The target is the DUF302 domain-containing protein from Campylobacter jejuni.

Target sequence: MKKILVLLFMCFSSLFANDDFIYEKSKYNFNELIKRVEQELKDRNLTIFAKFNHYQNALDVNLTLKSNTVIVFGNPIVGTYLMQENPMIGIELPLKILIWQDQNNETFIGYVSLKSKIQKYHIKNTVLVDKIDSLMKDIINISKK

Starting minibinder: SSGDDEEDEELLRNAVQAAFLISMNPDEEKADRDFMEIYRALRAQGKYRVARRFRQQFEQMKREARAARRQ

Modelled complex:
Amino acid sequence: MKKILVLLFMCFSSLFANDDFIYEKSKYNFNELIKRVEQELKDRNLTIFAKFNHYQNALDVNLTLKSNTVIVFGNPIVGTYLMQENPMIGIELPLKILIWQDQNNETFIGYVSLKSKIQKYHIKNTVLVDKIDSLMKDIINISKK
Amino acid sequence: SSGDDEEDEELLRNAVQAAFLISMNPDEEKADRDFMEIYRALRAQGKYRVARRFRQQFEQMKREARAARRQ
Repeated sequence: MKKILVLLFMCFSSLFANDDFIYEKSKYNFNELIKRVEQELKDRNLTIFAKFNHYQNALDVNLTLKSNTVIVFGNPIVGTYLMQENPMIGIELPLKILIWQDQNNETFIGYVSLKSKIQKYHIKNTVLVDKIDSLMKDIINISKK
Repeated sequence: SSGDDEEDEELLRNAVQAAFLISMNPDEEKADRDFMEIYRALRAQGKYRVARRFRQQFEQMKREARAARRQ
């Protein structure tokens, strides 16, 4: 009984590891998914501040990496609302979406939940944070289908 | 009382901040559902004046978001 309980606990803990990082598999290839995310962000009046093409950065120093791009985006009004509550949350902004390929060239999209950070930064506007996380989930779900 | 007024203004500010994000959604039916979630929560707390002011500001934000999309 005790050994079985420990094994089930370890399996159960492994199943919930990464609650903070939310990701989904895409039906679209890497380049198509990038374009779909960019269009969804544009349609929501969200500014793309930067893209970090980690594949290209690796290639520039003669290293190999599967496709891996961070899209850095946001809205300065929303970011300002959060930083007015606690300026330290500025290290977590702007928002980021990761698009990558695994070893089988399957494409994935994910983000780190902002909800995981509201306690750390003592953010009181939980309604805003909930809607930011809902937005991130919607962008992923719409873009990957 | 001034304590209640301060709480009401904070509640309104927080709701309006979330509404700004909601109003940017081009799927207006979803935006309206997200608005209604907040609106009903305010009313369930007895915050009827806050809910009315929030609704007025959301409708203005919705008009502004539509105008921005046309440009």

All structures and changes in binding described here are computed predictions, with nothing measured.

## Variant 1: N25Q and I38K

Q: What happens with N25Q in a binder loop and I38K in helix 2?

A: The variant scores far below the starting design, which is the first baseline. Binder I38 rests against target V127, while binder N25 only grazes target R44. The variant has no reliable docked structure. Replacing a hydrophobic partner for valine with charged lysine is plausibly costly, but this pair does not separate the effects of its edits.

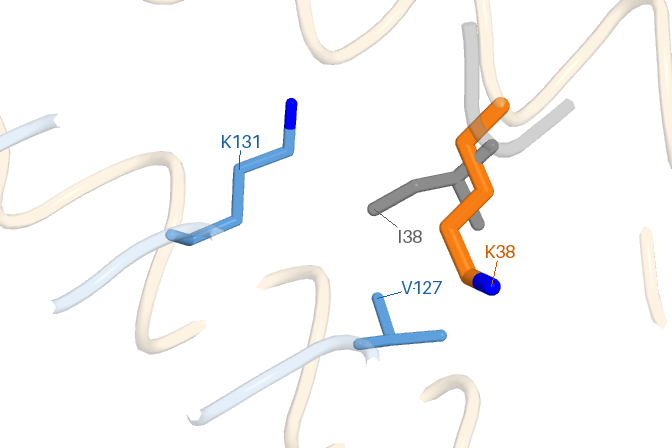
I38K laid onto the baseline pose, with the old side chain in gray, the new one in orange, and target V127 and K131 in blue. Only one of the repeated predictions is pictured each time, with dashes for its possible hydrogen bonds; the description keeps to bonds found in a majority of the models.

## Variant 2: N14M and R40Q

Q: How does the binder fare with N14M in helix 1 and R40Q in helix 2?

A: Predicted affinity is much lower. In the baseline, binder N14 lies against target N125 and forms a backbone hydrogen bond with it, whereas binder R40 has no consistent target contact. The methionine is the more obvious suspect, although the variant's placement is too uncertain to show what it does.

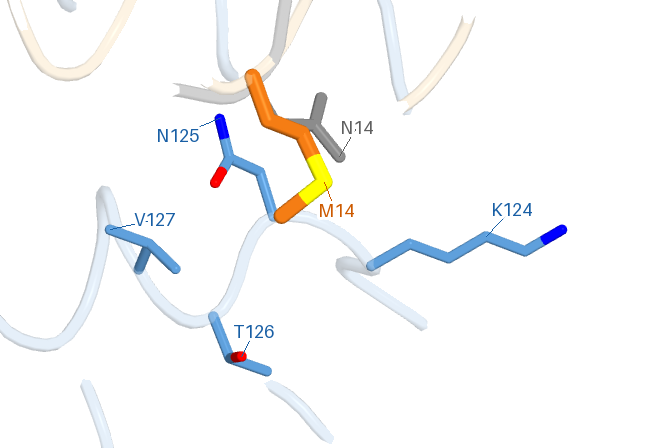
N14M overlaid on the baseline pose beside target K124, N125, T126 and V127.

## Variant 3: A18Y and I22D

Q: What do A18Y and I22D, a turn apart on helix 1, do together?

A: They are predicted to weaken binding sharply. Binder A18 ordinarily meets target V127, and binder I22 leans on target K131. No dependable complex emerges for the variant. Tyrosine may be too large for the alanine's space, and aspartate, despite its complementary charge, may be a poor partner for the lysine's hydrocarbon stem.

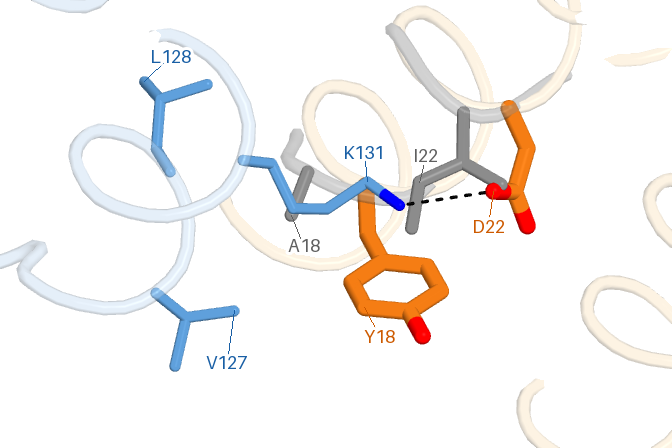
A18Y and I22D with target V127, L128 and K131.

## Variant 4: N14M

Q: What does N14M do on its own?

A: It scores far below the baseline, so R40Q is not needed for a large loss. Binder N14 hydrogen-bonds to N125 in a target loop, but with methionine the binder cannot be placed with confidence. A short, polar amide seems to suit this spot better than a longer, nonpolar chain.

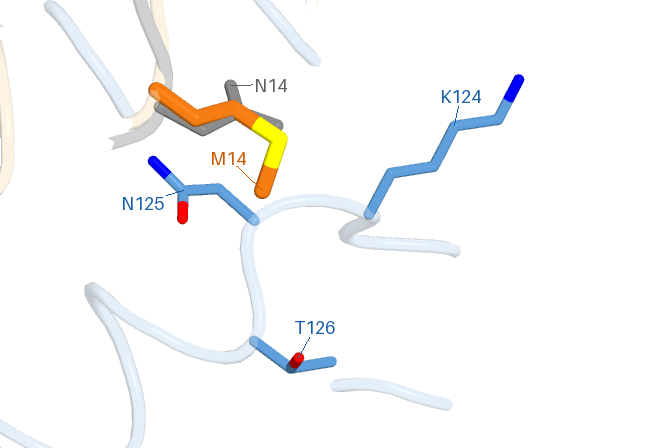
N14M superimposed on the baseline pose near target K124, N125 and T126.

## Variant 5: Q17W and R69N

Q: What follows from Q17W in helix 1 and R69N in helix 3?

A: The pair is predicted to diminish binding greatly. Binder Q17 both sits against target Y81 and hydrogen-bonds to target N125, while binder R69 merely brushes target D43. The new contacts are unresolved. Tryptophan probably struggles to reproduce glutamine's fit and hydrogen bond, though neither edit is tested alone.

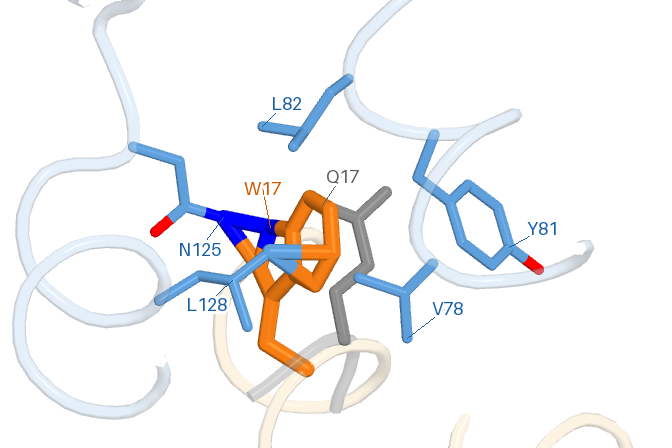
Q17W among target V78, Y81, L82, N125 and L128.

## Variant 6: Q17L and R69Y

Q: How about Q17L and R69Y at the same positions?

A: Predicted affinity is again far lower, and the docking is uncertain. Leucine is close to glutamine in size, but its side chain cannot hydrogen-bond to target N125. A need for the amide at binder position 17 would fit both variants, with the caveat that each also removes binder R69.

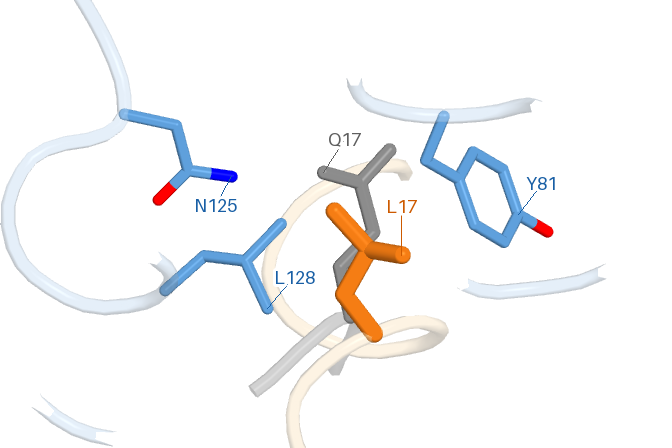
Q17L next to target Y81, N125 and L128.

## Variant 7: I38H

Q: What is the effect of I38H alone, in helix 2?

A: It is predicted to weaken binding severely. The baseline's isoleucine makes a hydrophobic contact with target V127, while the histidine variant has no trustworthy pose. Both histidine and the earlier lysine are more polar than isoleucine, which suggests that the valine prefers a nonpolar neighbor.

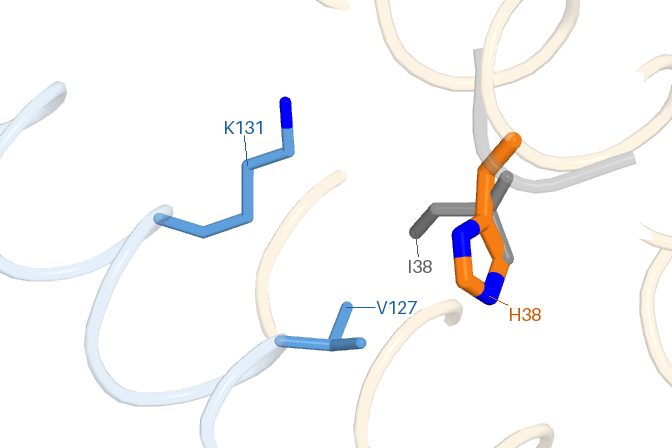
I38H placed on the baseline pose with target V127 and K131.

## Variant 8: N25Q

Q: Where does the loop edit N25Q land by itself?

A: It scores far below the baseline. Binder N25 has only a glancing contact with target R44, and glutamine adds just a methylene group, yet the complex is no longer modelled reliably. The contacts do not explain this. Asparagine may help shape the turn out of helix 1.

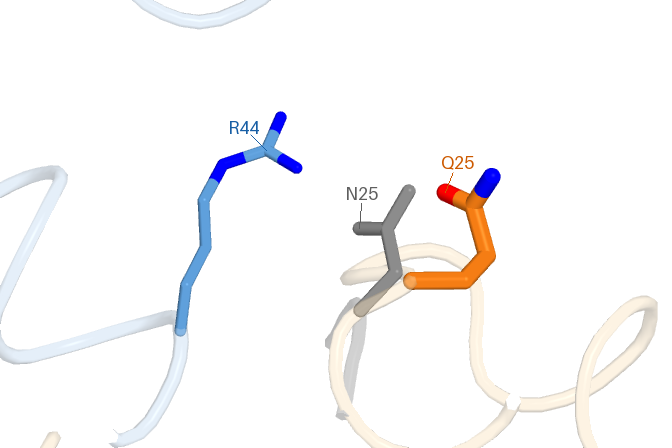
N25Q beside target R44.

## Variant 9: M24W and E37Q

Q: What comes of M24W in helix 1 with E37Q in helix 2?

A: Predicted affinity is much lower. In the baseline, binder M24 touches target N75, and binder E37 forms a salt bridge with target K131. The variant finds no convincing arrangement. Neutral glutamine cannot keep the salt bridge, and rigid tryptophan may crowd the target's loops, so either edit could be responsible.

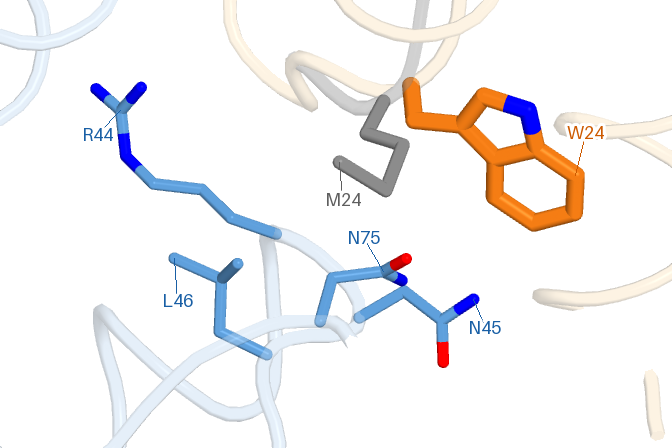
M24W laid over the baseline pose near target R44, N45, L46 and N75.

## Variant 10: A18I

Q: How does helix 1 respond to A18I?

A: The edit is predicted to diminish binding. Binder A18 presents only a methyl group to target V127, and with isoleucine the binder's position becomes uncertain. The branched side chain may prevent the helix from approaching the target as closely.

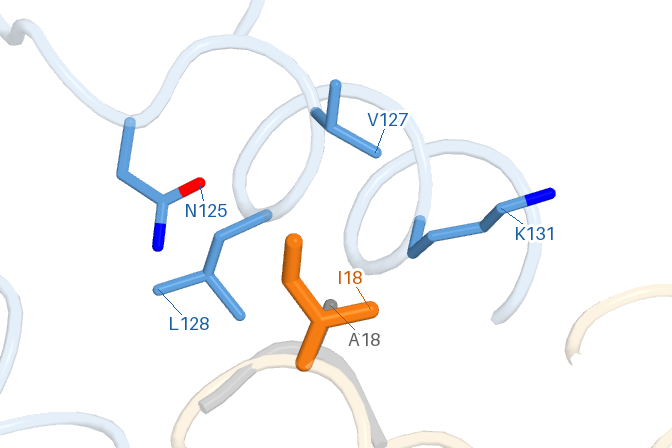
A18I with target N125, V127, L128 and K131.

## Variant 11: E10W and A68R

Q: What happens with E10W in helix 1 and A68R in helix 3?

A: This pair is predicted to strengthen binding, and both edits enter the baseline. Neither original residue has a lasting target contact. Now binder W10 lies against target K124, and binder R68 lightly touches target N45. An aromatic ring along a lysine is a common favorable pairing and may extend the interface, but neither edit can claim the gain alone.

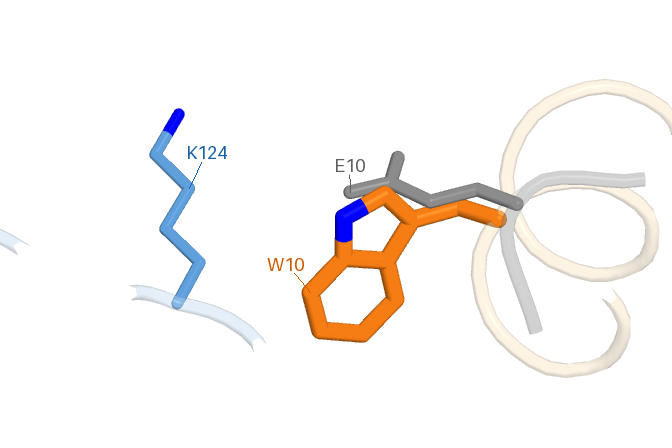
E10W beside target K124.

## Variant 12: A18I and M24Q

Q: How do A18I and M24Q, both in helix 1, affect the new baseline?

A: The variant scores far below it. Before the edits, binder A18 meets target V127, and binder M24 nestles against target N45, L46 and N75. Afterward, no pose is dependable. Polar glutamine may suit that leucine poorly, but A18I is already unfavorable in the starting design, so M24Q's share is unclear.

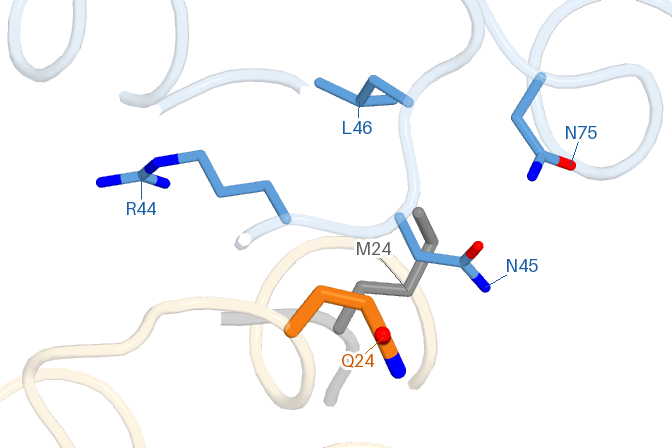
M24Q near target R44, N45, L46 and N75.

## Variant 13: L21V

Q: What does shortening a helix 1 side chain with L21V do?

A: Predicted affinity is higher, and the edit is carried forward. Binder L21 contacts target L128, K131 and I132. Valine keeps the latter two, gives up L128 and reaches target V78 and L135. Meanwhile, binder Q17 picks up target L128, and binder D34 stops pressing against target K131. The smaller, still hydrophobic residue may let the helix settle more snugly into this largely nonpolar patch.

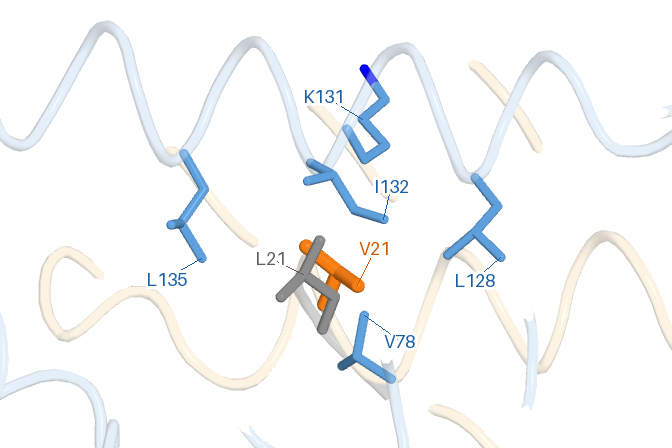
L21V among target V78, L128, K131, I132 and L135.

## Variant 14: N14M

Q: How does N14M fare now that the baseline carries E10W, L21V and A68R?

A: It is predicted to weaken binding. Methionine retains both the contact and the backbone hydrogen bond with target N125, so losing that bond cannot be the general explanation at this position. Elsewhere, binder Q17 loses target L128, and binder D34 again leans on target K131. This reverses shifts seen with L21V, hinting that methionine alters how the binder sits.

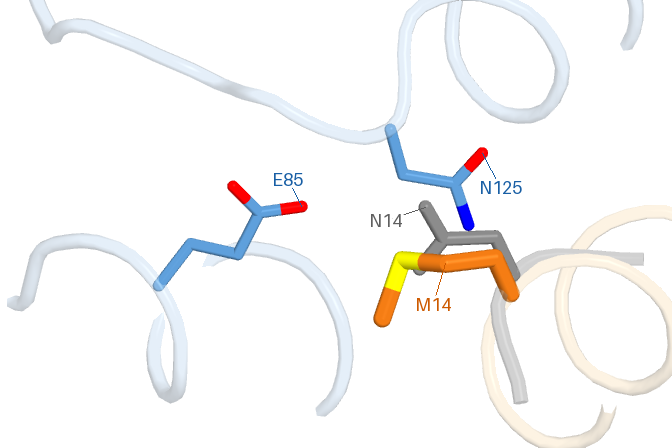
N14M with target E85 and N125.

## Variant 15: M24H

Q: What is the result of M24H at the end of helix 1?

A: The variant scores below the baseline. Binder M24 reaches target R44, L46 and N75, whereas histidine meets only target N45. Binder F20 also loses target Y81, while binder D34 regains its close contact with target K131. Flexible, nonpolar methionine appears to fit between these target loops better than a polar ring does.

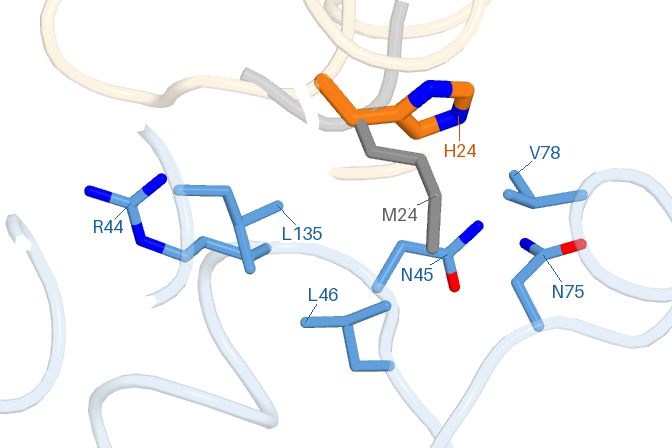
M24H amid target R44, N45, L46, N75, V78 and L135.

## Variant 16: A18F

Q: What does an aromatic ring do in helix 1, with A18F?

A: Predicted affinity is far lower. Alanine fits against target V127, but the phenylalanine variant cannot be docked reliably. Since phenylalanine is hydrophobic and chemically compatible with valine, size is the likelier problem.

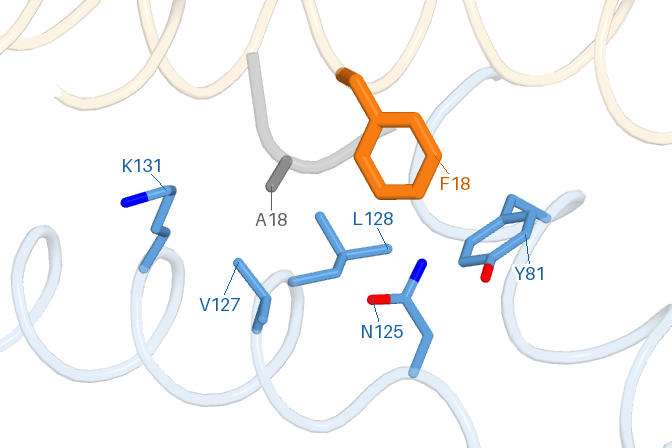
A18F near target Y81, N125, V127, L128 and K131.

## Variant 17: A18L

Q: And what about A18L at the same site?

A: Leucine is predicted to diminish binding greatly. The baseline's close approach to target V127 gives way to an unresolved complex. Tyrosine, isoleucine, phenylalanine and leucine all appear in lower-scoring variants at binder position 18, the last three as single edits, which points to a shortage of room.

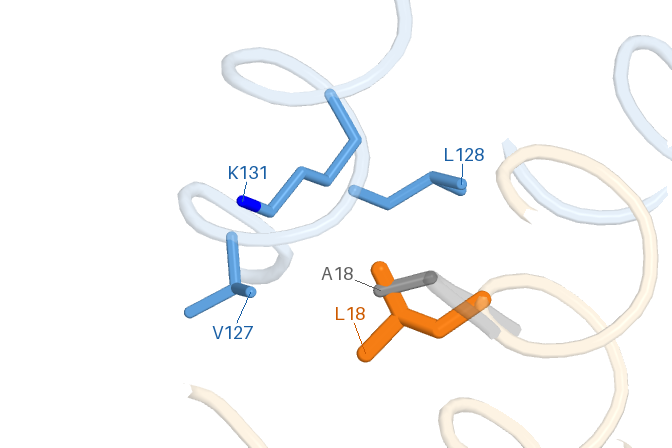
A18L beside target V127, L128 and K131.

## Variant 18: F54A

Q: What happens when F54A removes a ring from helix 3?

A: The edit is predicted to boost binding and joins the baseline. Neither phenylalanine nor alanine makes a consistent target contact here, and binder D34 loses its salt bridge to target K131. The contacts therefore leave the gain unexplained. A change in how the binder's own helices fit together is one possibility.

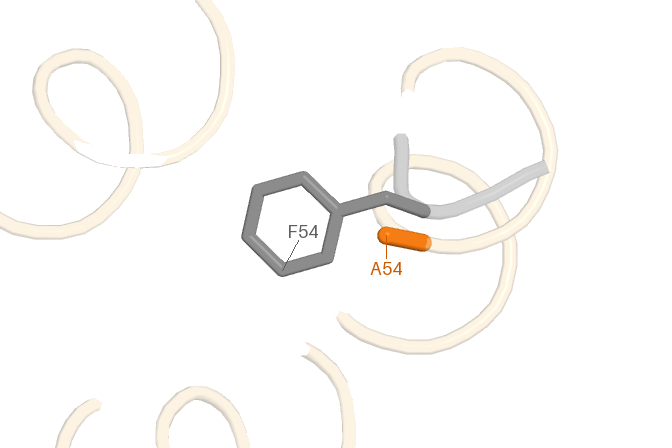
F54A, with no target residue close enough to be drawn.

## The resulting design

The best design overall is variant 18, which carries E10W, L21V, F54A and A68R. Its predicted affinity is far higher than that of the starting design, and its interface is modelled with confidence.

Final sequence: SSGDDEEDEWLLRNAVQAAFVISMNPDEEKADRDFMEIYRALRAQGKYRVARRARQQFEQMKREARARRRQ

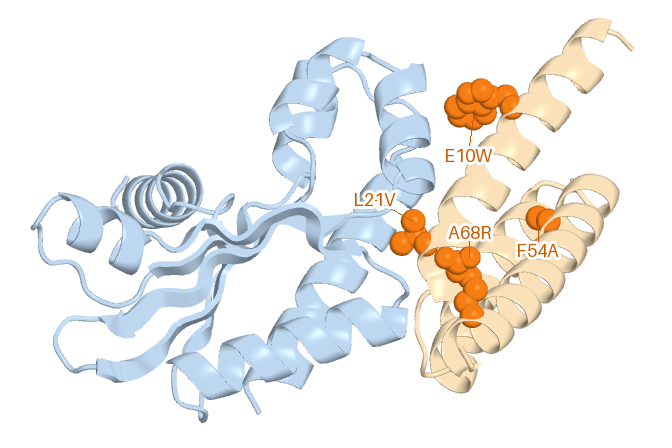
The whole final complex, with the target in pale blue, the binder in pale orange and the side chains that differ from the start as orange spheres.

## What this target wants

The predictions favor a hydrophobic face on binder helix 1, with carefully sized side chains. Binder F20 lies across target N75, I77, V78 and Y81, although no variant tests it. At binder position 21, valine is preferred to leucine and meets target V78, K131, I132 and L135. Flexible methionine suits position 24, against target R44, L46 and N75. Target V127 is best served by a small alanine at binder position 18 and a nonpolar isoleucine at position 38 on helix 2.

Around that face, the predictions favor keeping the amides of binder N14 and Q17, both hydrogen-bonded to target N125, though the evidence for Q17 comes from paired edits. Asparagine is also preferred at binder loop position 25. Binder K30 and E37 form salt bridges with target D138 and K131, respectively, while the bridge from binder D34 appears dispensable. Binder W10 and R68, favored as a pair, add contacts with target K124 and N45.

The edits to avoid, on these predictions, are added bulk at binder position 18, polar replacements at 24 or 38, methionine at 14 and glutamine at 25.